The starting design is a helical minibinder of 92 residues that rests mainly through its first and fifth helices on a largely helical face of its target, a HAT C-terminal dimerisation domain-containing protein from Burkholderiaceae. Every structure and change in binding described here is computed, not measured.

Target sequence: MSPEEEFANSFYYFVKALKILAADADSQCDLMGNYNVAWELKDDVSAGLCMLTLPSGELTKQQQDGIVGIVTALDEIPDSVLEGGTTAAVNKRAMHHPCWIPLRTRAAELLTLLSSATSRNEAFFSSMAHSYQTKLNKENLPPDRR

Starting design: DIRKKLFELFSELTKEELKELLKIHQKLKKLDFEDVKEFLEEVIKKYKSGEGKIPVSEAFLEVLELMSDYMNKGEGRVIFIFRAMLEFFKKN

The two are predicted to dock like this:
């Protein structure tokens, strides 16, 4: 996988995490499951900093600064919210904490800022996946084929 | 990096294997963290012994083994990564 392909893969995950951050509390719990939703959502969005170490000719400085900004804003989540358990009831309580309200707004604004980059990345990542699958599935053979 | 590894493994899966992983995911969603570990070990054993619902490739088993390894380390974020790849390759 090339550095450009690694960026496209990472950006796909980042945008999915960002969409969950922008969602309401009940949707966040449903989409993330029964693990520590607050902790894992923060961790998944924070991966945006590692993503920015990859070569990306497609992100503007403003877009990069927006990504750094949302990750920095996650530091405002209280430890008590992040220390939630792994049950549905605990996760619902954690994600209904008011600290998430400005974060949801900021996530939605960042998604808008990233919309053209997201569209370009979806096209590239879909073509990349199709190329990998076409190479493996070219002959339409049983799944136990090497 | 686990994201890169799972992309490569998912690229090798058949549509039937992807459908089976979707069913496994739906069961995973309903389980507490410790039950997910036990469930994954049972599913891996079943498919390795040839007692699974469909014949599966080494890539299918490697996906489940990676998930189990990360869950045993306490890294539940592997479930998010797994779901994201499953949704992507089902769409494409």
């Amino acid at each position: 996988m090339s550095p450009e392909e690694e960026f496209a893969n990472s950006f796909y995950y980042f945008v999915k995490a960002l969409k969950i951050l922008a969602a309401d509390a009940d949707s966040q719990c449903d989409l993330m499951g029964n693990y520590n939703v607050a902790w894992e959502l923060k961790d998944d969005v924070s991966a945006g900093l590692c993503m920015l170490t990859l070569p990306s000719g497609e992100l503007t400085k403003q877009q990069q600064d927006g990504i750094v900004g949302i990750v920095t804003a996650l530091d405002e989540i209280p430890d008590s919210v992040l220390e939630g358990g792994t049950t549905a009831a605990v996760n619902k309580r954690a994600m209904h904490h008011p600290c998430w309200i400005p974060l949801r707004t900021r996530a939605a604004e960042l998604l808008t800022l990233l919309s053209s980059a997201t569209s370009r990345n979806e096209a590239f990542f879909s073509s990349m996946a199709h190329s990998y699958q076409t190479k493996l599935n070219k002959e339409n053979l049983p799944p136990d084929r090497r | 990096d686990i994201r890169k590894k799972l992309f490569e493994l998912f690229s090798e899966l058949t549509k039937e294997e992807l459908k089976e992983l979707l069913k496994i995911h739906q069961k995973l969603k309903k389980l507490d963290f410790e039950d997910v570990k036990e469930f994954l070990e049972e599913v891996i054993k079943k498919y390795k012994s040839g007692e699974g619902k469909i014949p599966v490739s080494e890539a299918f088993l490697e996906v489940l083994e990676l998930m189990s390894d990360y869950m045993n380390k306490g890294e539940g974020r592997v479930i998010f990564i797994f779901r994201a790849m499953l949704e992507f390759f089902k769409k494409n």

On helix 1, the binder's Phe7 lies among target Met1, Phe125, Met128, Ala129 and Tyr132, while Lys4 pairs with target Glu6. Helix 5 lays Phe80, Ile81, Ala84, Met85 and Phe88 across the surface around target Tyr12 and Tyr13, flanked by salt bridges from Arg77 to target Asp43 and from Glu87 to target Lys16. From helix 3, Phe33 reaches target Tyr35 in a loop.

Residues belong to the binder unless marked as the target's. Each trial mutates the baseline, meaning the best design so far.

## Trial 1: positions 7, 80, 81 and 83

Once isoleucine is in place of Phe7, valine of Phe80, phenylalanine of Ile81 and leucine of Arg83, predicted affinity is far lower. No reliable pose emerges, and the baseline stays. Losing the Phe7 and Phe80 rings plausibly strips away much nonpolar contact, but no single mutation can be blamed.

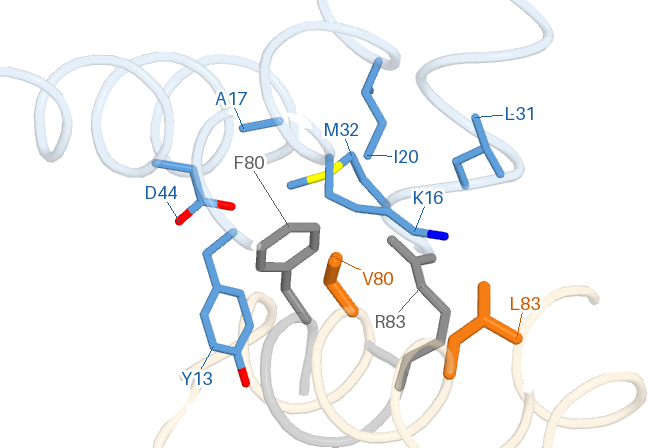
Valine in place of Phe80 and leucine in place of Arg83 near target Lys16, Ile20 and Leu31, with old side chains gray, new ones orange and target residues blue. Dashes in these pictures mark polar contacts in a single prediction; the text follows the consensus of the predictions, so the two can differ.

## Trial 2: positions 28, 29, 33 and 87

With aspartate in place of Leu28, leucine of both Lys29 and Phe33, and serine of Glu87, the modelled engagement of the target is far worse. The variant cannot be placed with confidence and is dropped. It lacks both the ring that met target Tyr35 and the charge that paired with target Lys16, and either loss could matter.

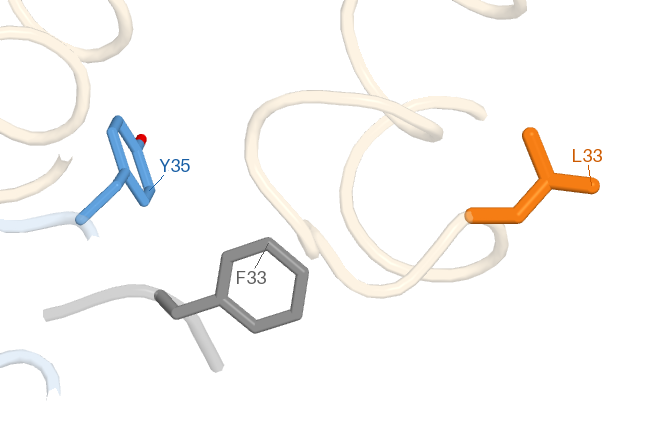
Leucine in place of Phe33 beside target Tyr35, overlaid on the baseline pose.

## Trial 3: position 81

The variant with tyrosine in place of Ile81 is predicted to bind far better, and becomes the baseline. Both side chains lie against target Tyr13, so the contacts alone do not explain the gain. A flat ring may fit that aromatic neighbour better than a branched chain does.

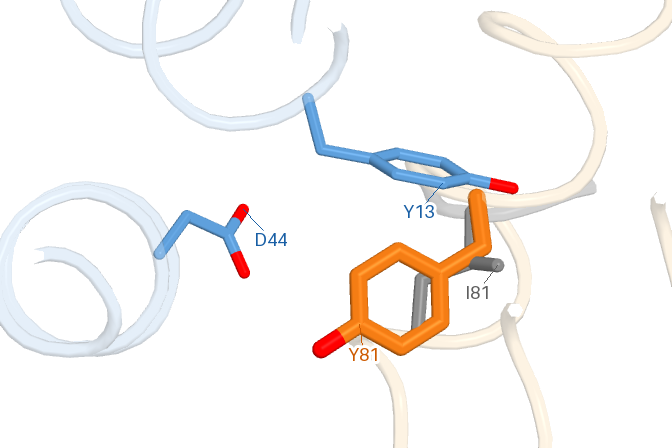
Tyrosine in place of Ile81, with target Tyr13 and Asp44.

## Trial 4: position 7

The model suggests that tyrosine in place of Phe7 leaves affinity far lower than before. The new residue hydrogen-bonds to the backbone of target Ala129 but loses target Tyr132. Elsewhere, Ser11 and Tyr81 gain contacts while Glu12 and Phe89 lose theirs. A hydroxyl in this mostly nonpolar pocket probably costs more in fit and lost hydration than its bond repays. Phe7 stays.

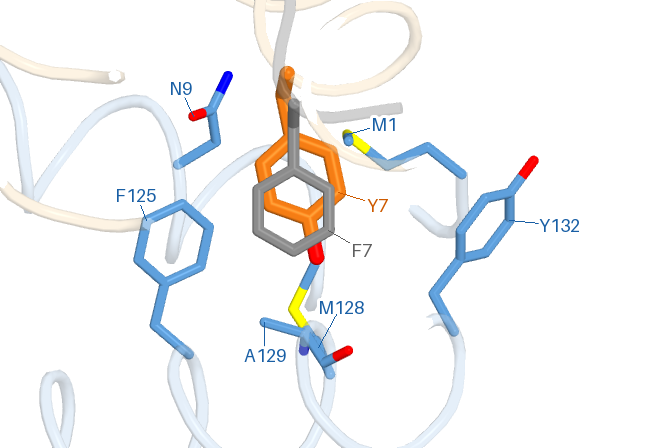
Tyrosine in place of Phe7, with target Phe125, Ala129 and Tyr132.

## Trial 5: positions 1, 4, 33 and 81

With histidine in place of Asp1, glutamate of Lys4, tryptophan of Phe33 and methionine of Tyr81, computed affinity sinks below the baseline's. One acid near target Glu6 disappears, but Glu4 turns a salt bridge with that residue into a like-charge encounter. Trp33 keeps target Tyr35 while losing target Thr86, and Met81 still meets target Tyr13. The charge reversal and the lost Tyr81 ring are both suspects, and nothing is kept.

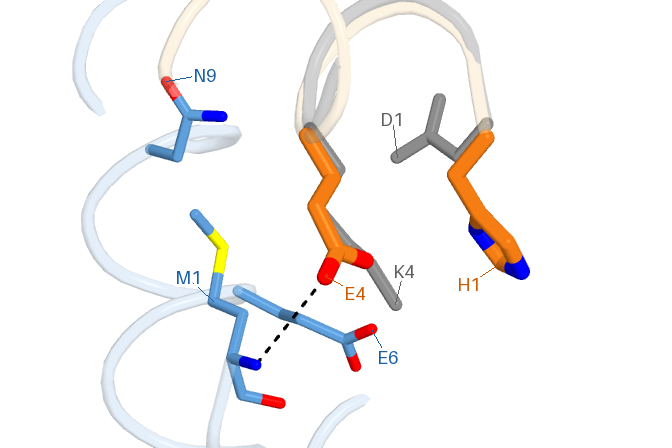
Glutamate in place of Lys4 and histidine in place of Asp1, with target Met1 and Glu6.

## Trial 6: position 7

Once leucine is in place of Phe7, affinity is expected to be far lower. Leucine reaches target Phe125 and Tyr132 but no longer target Met1, Met128 or Ala129. Taken with the tyrosine result, this suggests a pocket that needs a side chain both broad and nonpolar. Phe7 again stays.

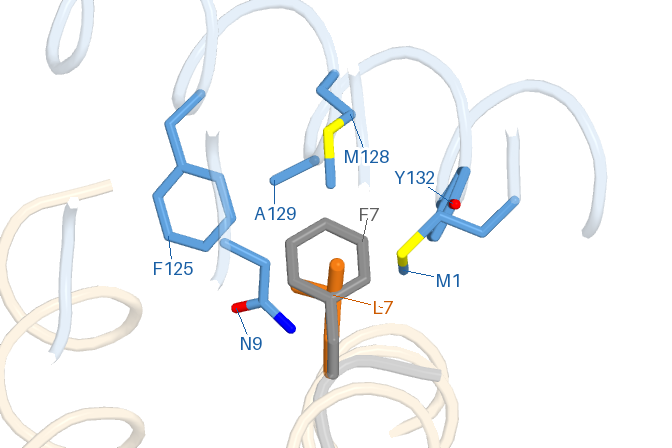
Leucine in place of Phe7, with target Met1, Phe125, Met128 and Tyr132.

## Trial 7: positions 77 and 92

With glutamine in place of both Arg77 and Asn92, the target is predicted to be better engaged, and both mutations are carried forward. Gln77 keeps a hydrogen bond from its backbone to target Glu40 but gives up the salt bridge to target Asp43. At the C terminus, a hydrogen bond to target Ser126 becomes a simple contact. Neither change readily explains the improvement.

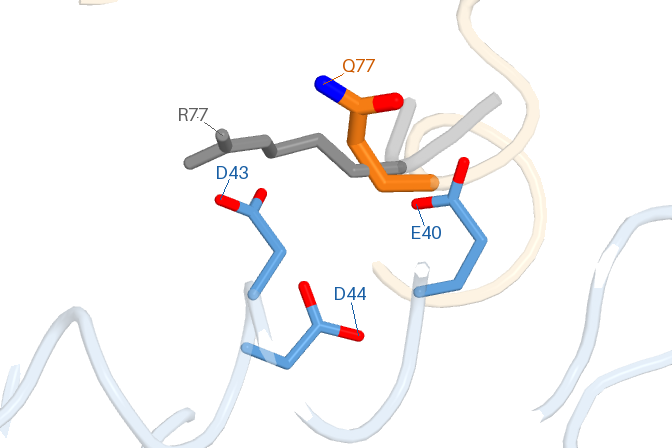
Glutamine in place of Arg77, with target Glu40, Asp43 and Asp44.

## Trial 8: positions 8, 32, 36 and 78

The variant with tyrosine in place of Glu8, glutamate of Asp32, lysine of Val36 and isoleucine of Val78 binds better in the model, and becomes the baseline. Where Glu8 only grazed the surface, Tyr8 lies against target Met1 and Tyr132 and hydrogen-bonds to that methionine's backbone. The longer Glu32 reaches from its loop to bond with the backbone of target Ala88, and Lys36 meets target Asn34. Ile78 has no lasting contact with the target.

Elsewhere, Phe89 picks up target Gln133 and Gln92 bonds to target Ser126. A wider interface probably helps, although the credit cannot be divided.

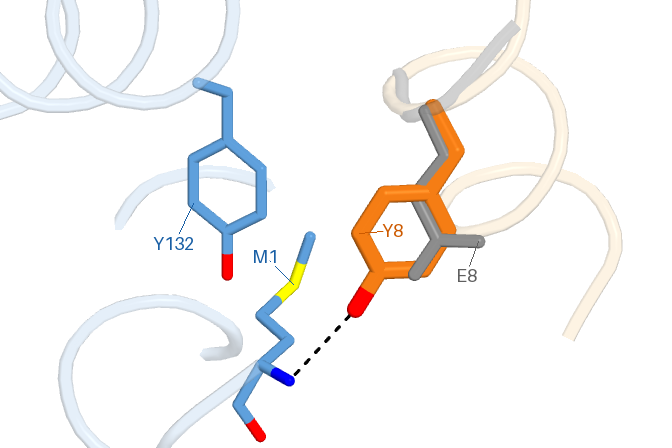
Tyrosine in place of Glu8, with target Met1 and Tyr132.

## Trial 9: positions 58 and 75

The model suggests that asparagine in place of Glu58 and glutamine in place of Glu75 leave affinity about where it was. Position 58, on helix 4, stays clear of the target, and Gln75 merely brushes target Glu40. These charges seem to matter little, and the baseline stands.

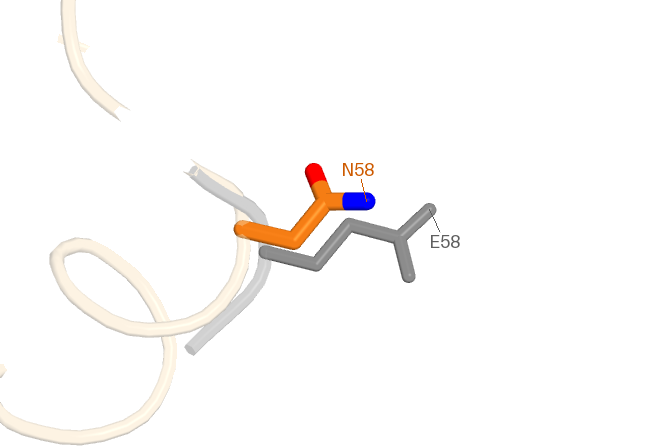
Asparagine in place of Glu58, with no target residue close enough to draw.

## Trial 10: positions 32, 77, 88 and 92

With aspartate in place of Glu32, lysine of Gln77, leucine of Phe88 and asparagine of Gln92, predicted affinity falls below the baseline's. The shorter Asp32 and Asn92 lose their hydrogen bonds to target Ala88 and Ser126, while Leu88 keeps the ring's neighbours. Gln77, which in this baseline bonds to target Asp43 and Asp44, gives way to a lysine that forms a salt bridge with the former. As in trial 7, the design with that bridge fares worse, though neither comparison isolates it. The variant is dropped.

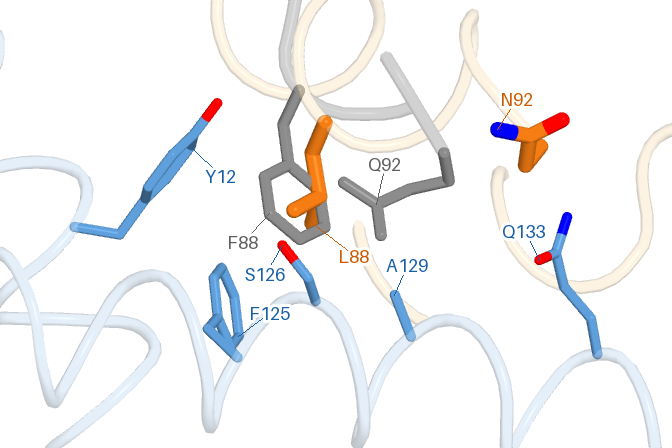
Leucine in place of Phe88 and asparagine in place of Gln92, with target Tyr12, Phe125 and Ser126.

## Trial 11: positions 7, 32, 85 and 92

Once histidine is in place of Phe7, glutamine of Met85, and arginine of both Glu32 and Gln92, expected affinity is far lower. No dependable complex forms, and nothing is kept. Phe7 and Met85 both cover target Phe125, so making them polar plausibly undermines the hydrophobic centre, though the arginines may contribute.

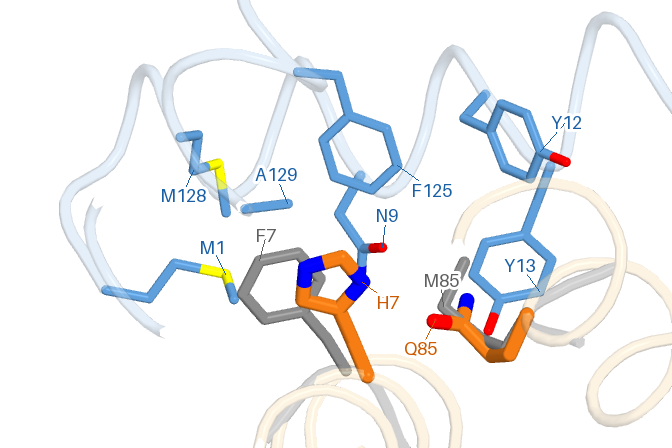
Histidine in place of Phe7 and glutamine in place of Met85, overlaid on the baseline pose near target Tyr12, Tyr13 and Phe125.

## Trial 12: position 5

With glutamate in place of Lys5, the target is engaged about as well in the model. Unlike its neighbour Lys4, this position has no steady partner on the target, which probably explains why it tolerates a reversed charge. The baseline is unchanged.

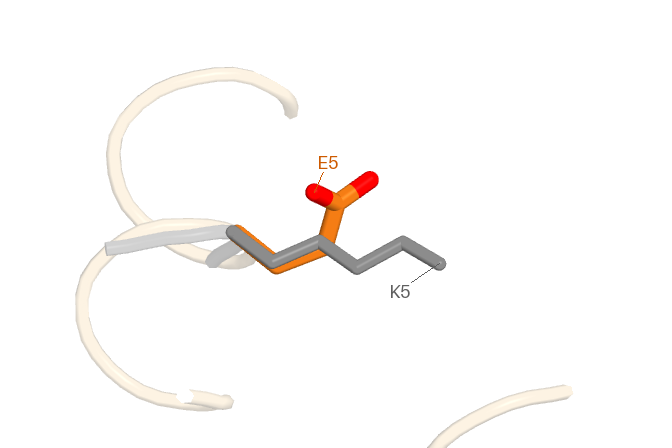
Glutamate in place of Lys5, with no target residue in drawing range.

## Trial 13: position 84

The variant with valine in place of Ala84 is predicted to bind about as well, and is not adopted. Valine adds side-chain contact with target Tyr12 and Lys16, but the backbone's hydrogen bond to that tyrosine goes. Target Lys16 also loses its bridge to Glu87 and finds the binder's like-charged Lys91 nearby. Gains and losses may cancel.

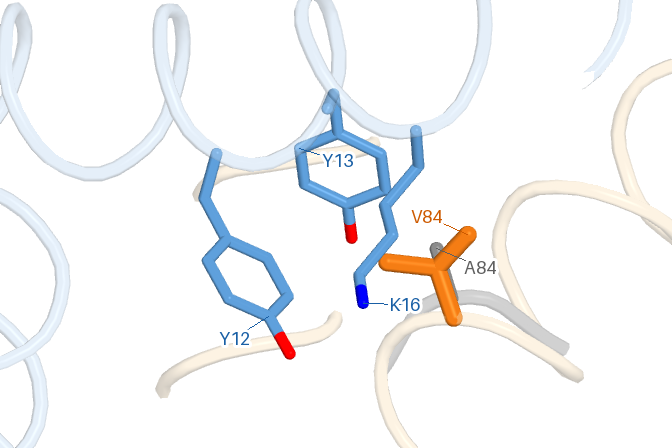
Valine in place of Ala84, with target Tyr12, Tyr13 and Lys16.

## Trial 14: positions 14 and 61

The model suggests that asparagine in place of Thr14 and valine in place of Leu61 leave affinity roughly as before. Neither the loop position nor the one on helix 4 holds a target contact, before or after. The baseline remains.

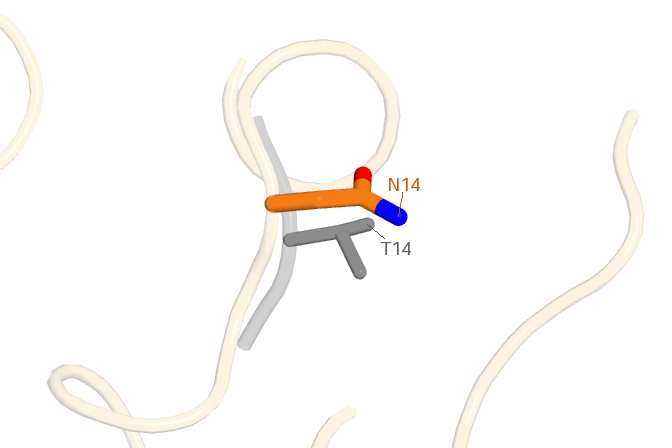
Asparagine in place of Thr14, with no target residue near enough to show.

## Trial 15: position 61

With only valine in place of Leu61, computed affinity stays about level with the baseline's. The residue again sits outside the interface, and the result suggests that the preceding pair hid no opposing effects. Leu61 is retained.

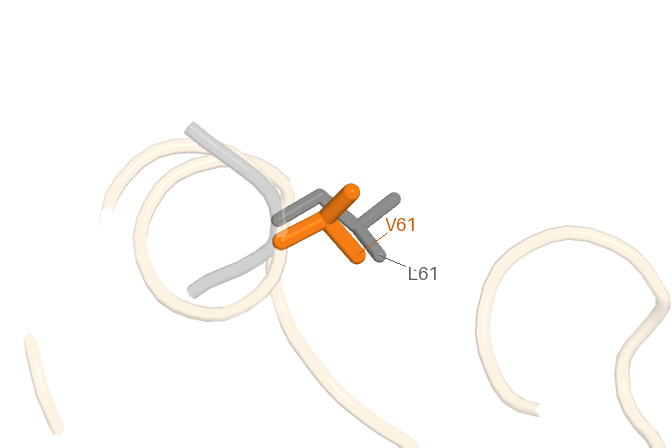
Valine in place of Leu61, with no target residue close enough to appear.

## Trial 16: positions 3, 8, 89 and 92

Once lysine is in place of Arg3, alanine of Tyr8, tyrosine of Phe89 and serine of Gln92, predicted affinity is far lower. The pose is uncertain and the variant is discarded. Alanine cannot span target Met1 and Tyr132 as Tyr8 does, but every mutated residue had touched the target, so the cause is unresolved.

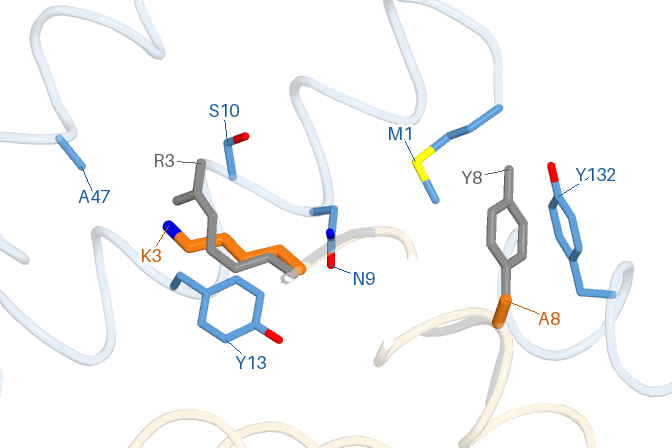
Lysine in place of Arg3 and alanine in place of Tyr8, overlaid on the baseline pose near target Met1, Tyr13 and Tyr132.

## Trial 17: position 33

With glutamate in place of Phe33, modelled engagement is far worse. This mutation alone leaves no trustworthy pose, so Phe33 stays. Its ring against target Tyr35 appears to be an anchor that a carboxylate, which prefers water, cannot supply.

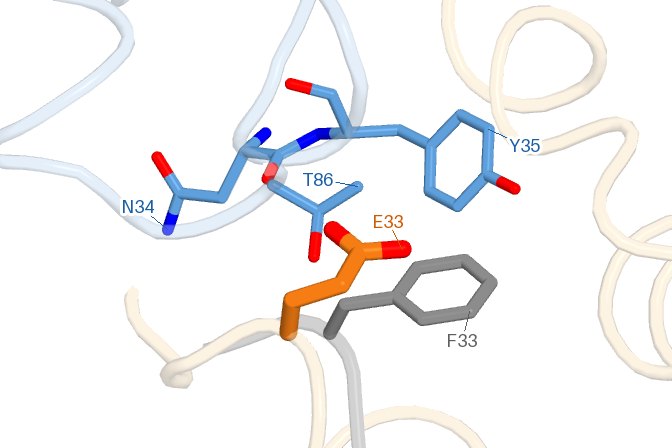
Glutamate in place of Phe33, overlaid on the baseline pose near target Asn34, Tyr35 and Thr86.

## Trial 18: positions 3, 4, 7 and 81

The variant with valine in place of Arg3, tryptophan of Lys4, and leucine of both Phe7 and Tyr81 is predicted to bind far worse. It finds no convincing placement and is rejected. Leu7 was very damaging alone and might suffice, but the charge facing target Glu6 and the ring facing target Tyr13 are gone too.

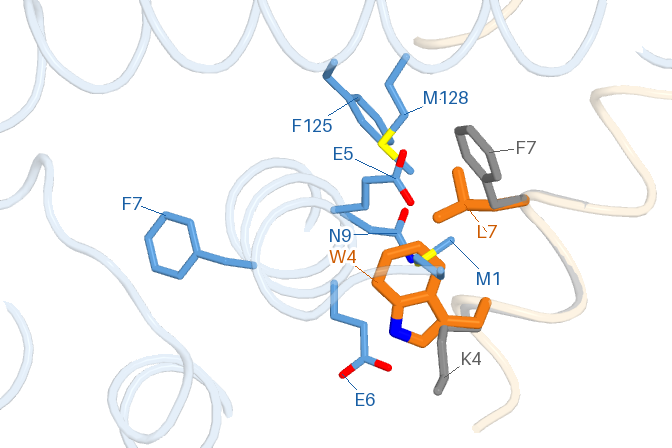
Tryptophan in place of Lys4 and leucine in place of Phe7, with target Met1, Glu6 and Phe125.

## Trial 19: positions 29, 75, 84 and 89

The model suggests that glutamate in place of Lys29, phenylalanine of Glu75, isoleucine of Ala84 and tyrosine of Phe89 leave affinity about where it was. Positions 29 and 75 make no lasting target contact, and Tyr89 keeps target Ala129 but loses target Gln133. Ile84 repeats the trade seen with valine, gaining contact as its backbone hydrogen bond and the Glu87 salt bridge disappear. The baseline holds.

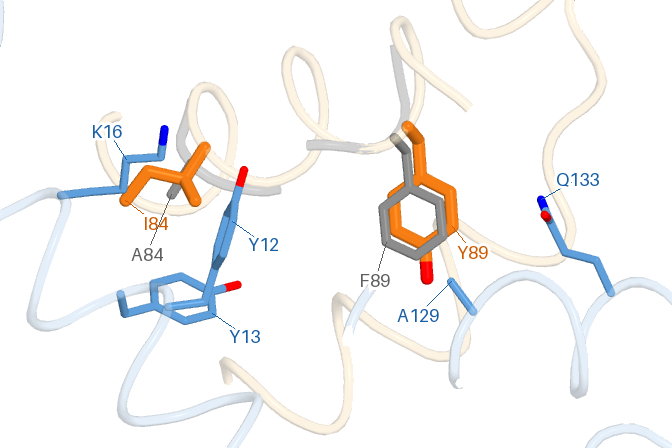
Isoleucine in place of Ala84 and tyrosine in place of Phe89, with target Tyr12, Lys16 and Ala129.

## What the target favours

The best design is the one from trial 8, predicted to bind far better than the start. It carries Tyr81 from trial 3, Gln77 and Gln92 from trial 7, and Tyr8, Glu32, Lys36 and Ile78.

Final design: DIRKKLFYLFSELTKEELKELLKIHQKLKKLEFEDKKEFLEEVIKKYKSGEGKIPVSEAFLEVLELMSDYMNKGEGQIIFYFRAMLEFFKKQ

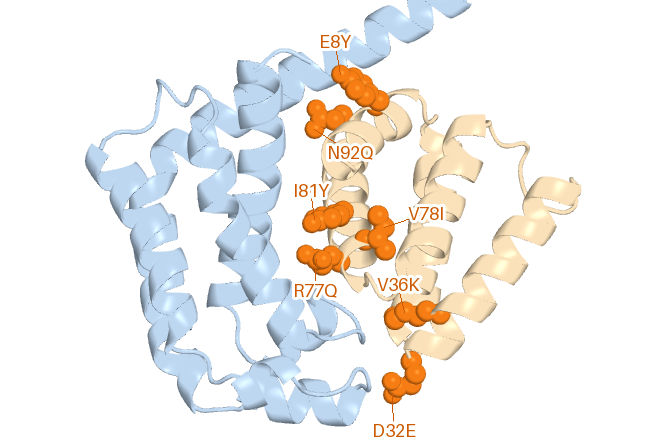
The final complex, with the target pale blue, the binder pale orange and side chains that differ from the start as orange spheres.

The predictions favour aromatic anchors, and single mutations make the clearest case. Position 7 prefers phenylalanine in the pocket around target Phe125 and Tyr132. Position 81 does far better with tyrosine than isoleucine against target Tyr13, and position 33 with phenylalanine than glutamate against target Tyr35. Phe80, Met85 and Phe88 complete the nonpolar face, though they change only alongside other residues.

Around that face, grouped mutations favour tyrosine at 8, neutral glutamine at 77 beside the target's acids, and long polar side chains at 32, 36 and 92. They are also consistent with keeping Lys4 opposite target Glu6. Position 84 accepts larger aliphatic residues without predicted benefit, and the changes tried at 5, 14, 58, 61 and 75 make little difference.

The predictions argue against shrinking Phe7 or adding a hydroxyl to it, putting an acid at 33, and thinning the nonpolar face of helix 5. They also caution against judging a mutation by a new hydrogen bond or salt bridge alone, since variants that gain one can still be predicted to bind less well.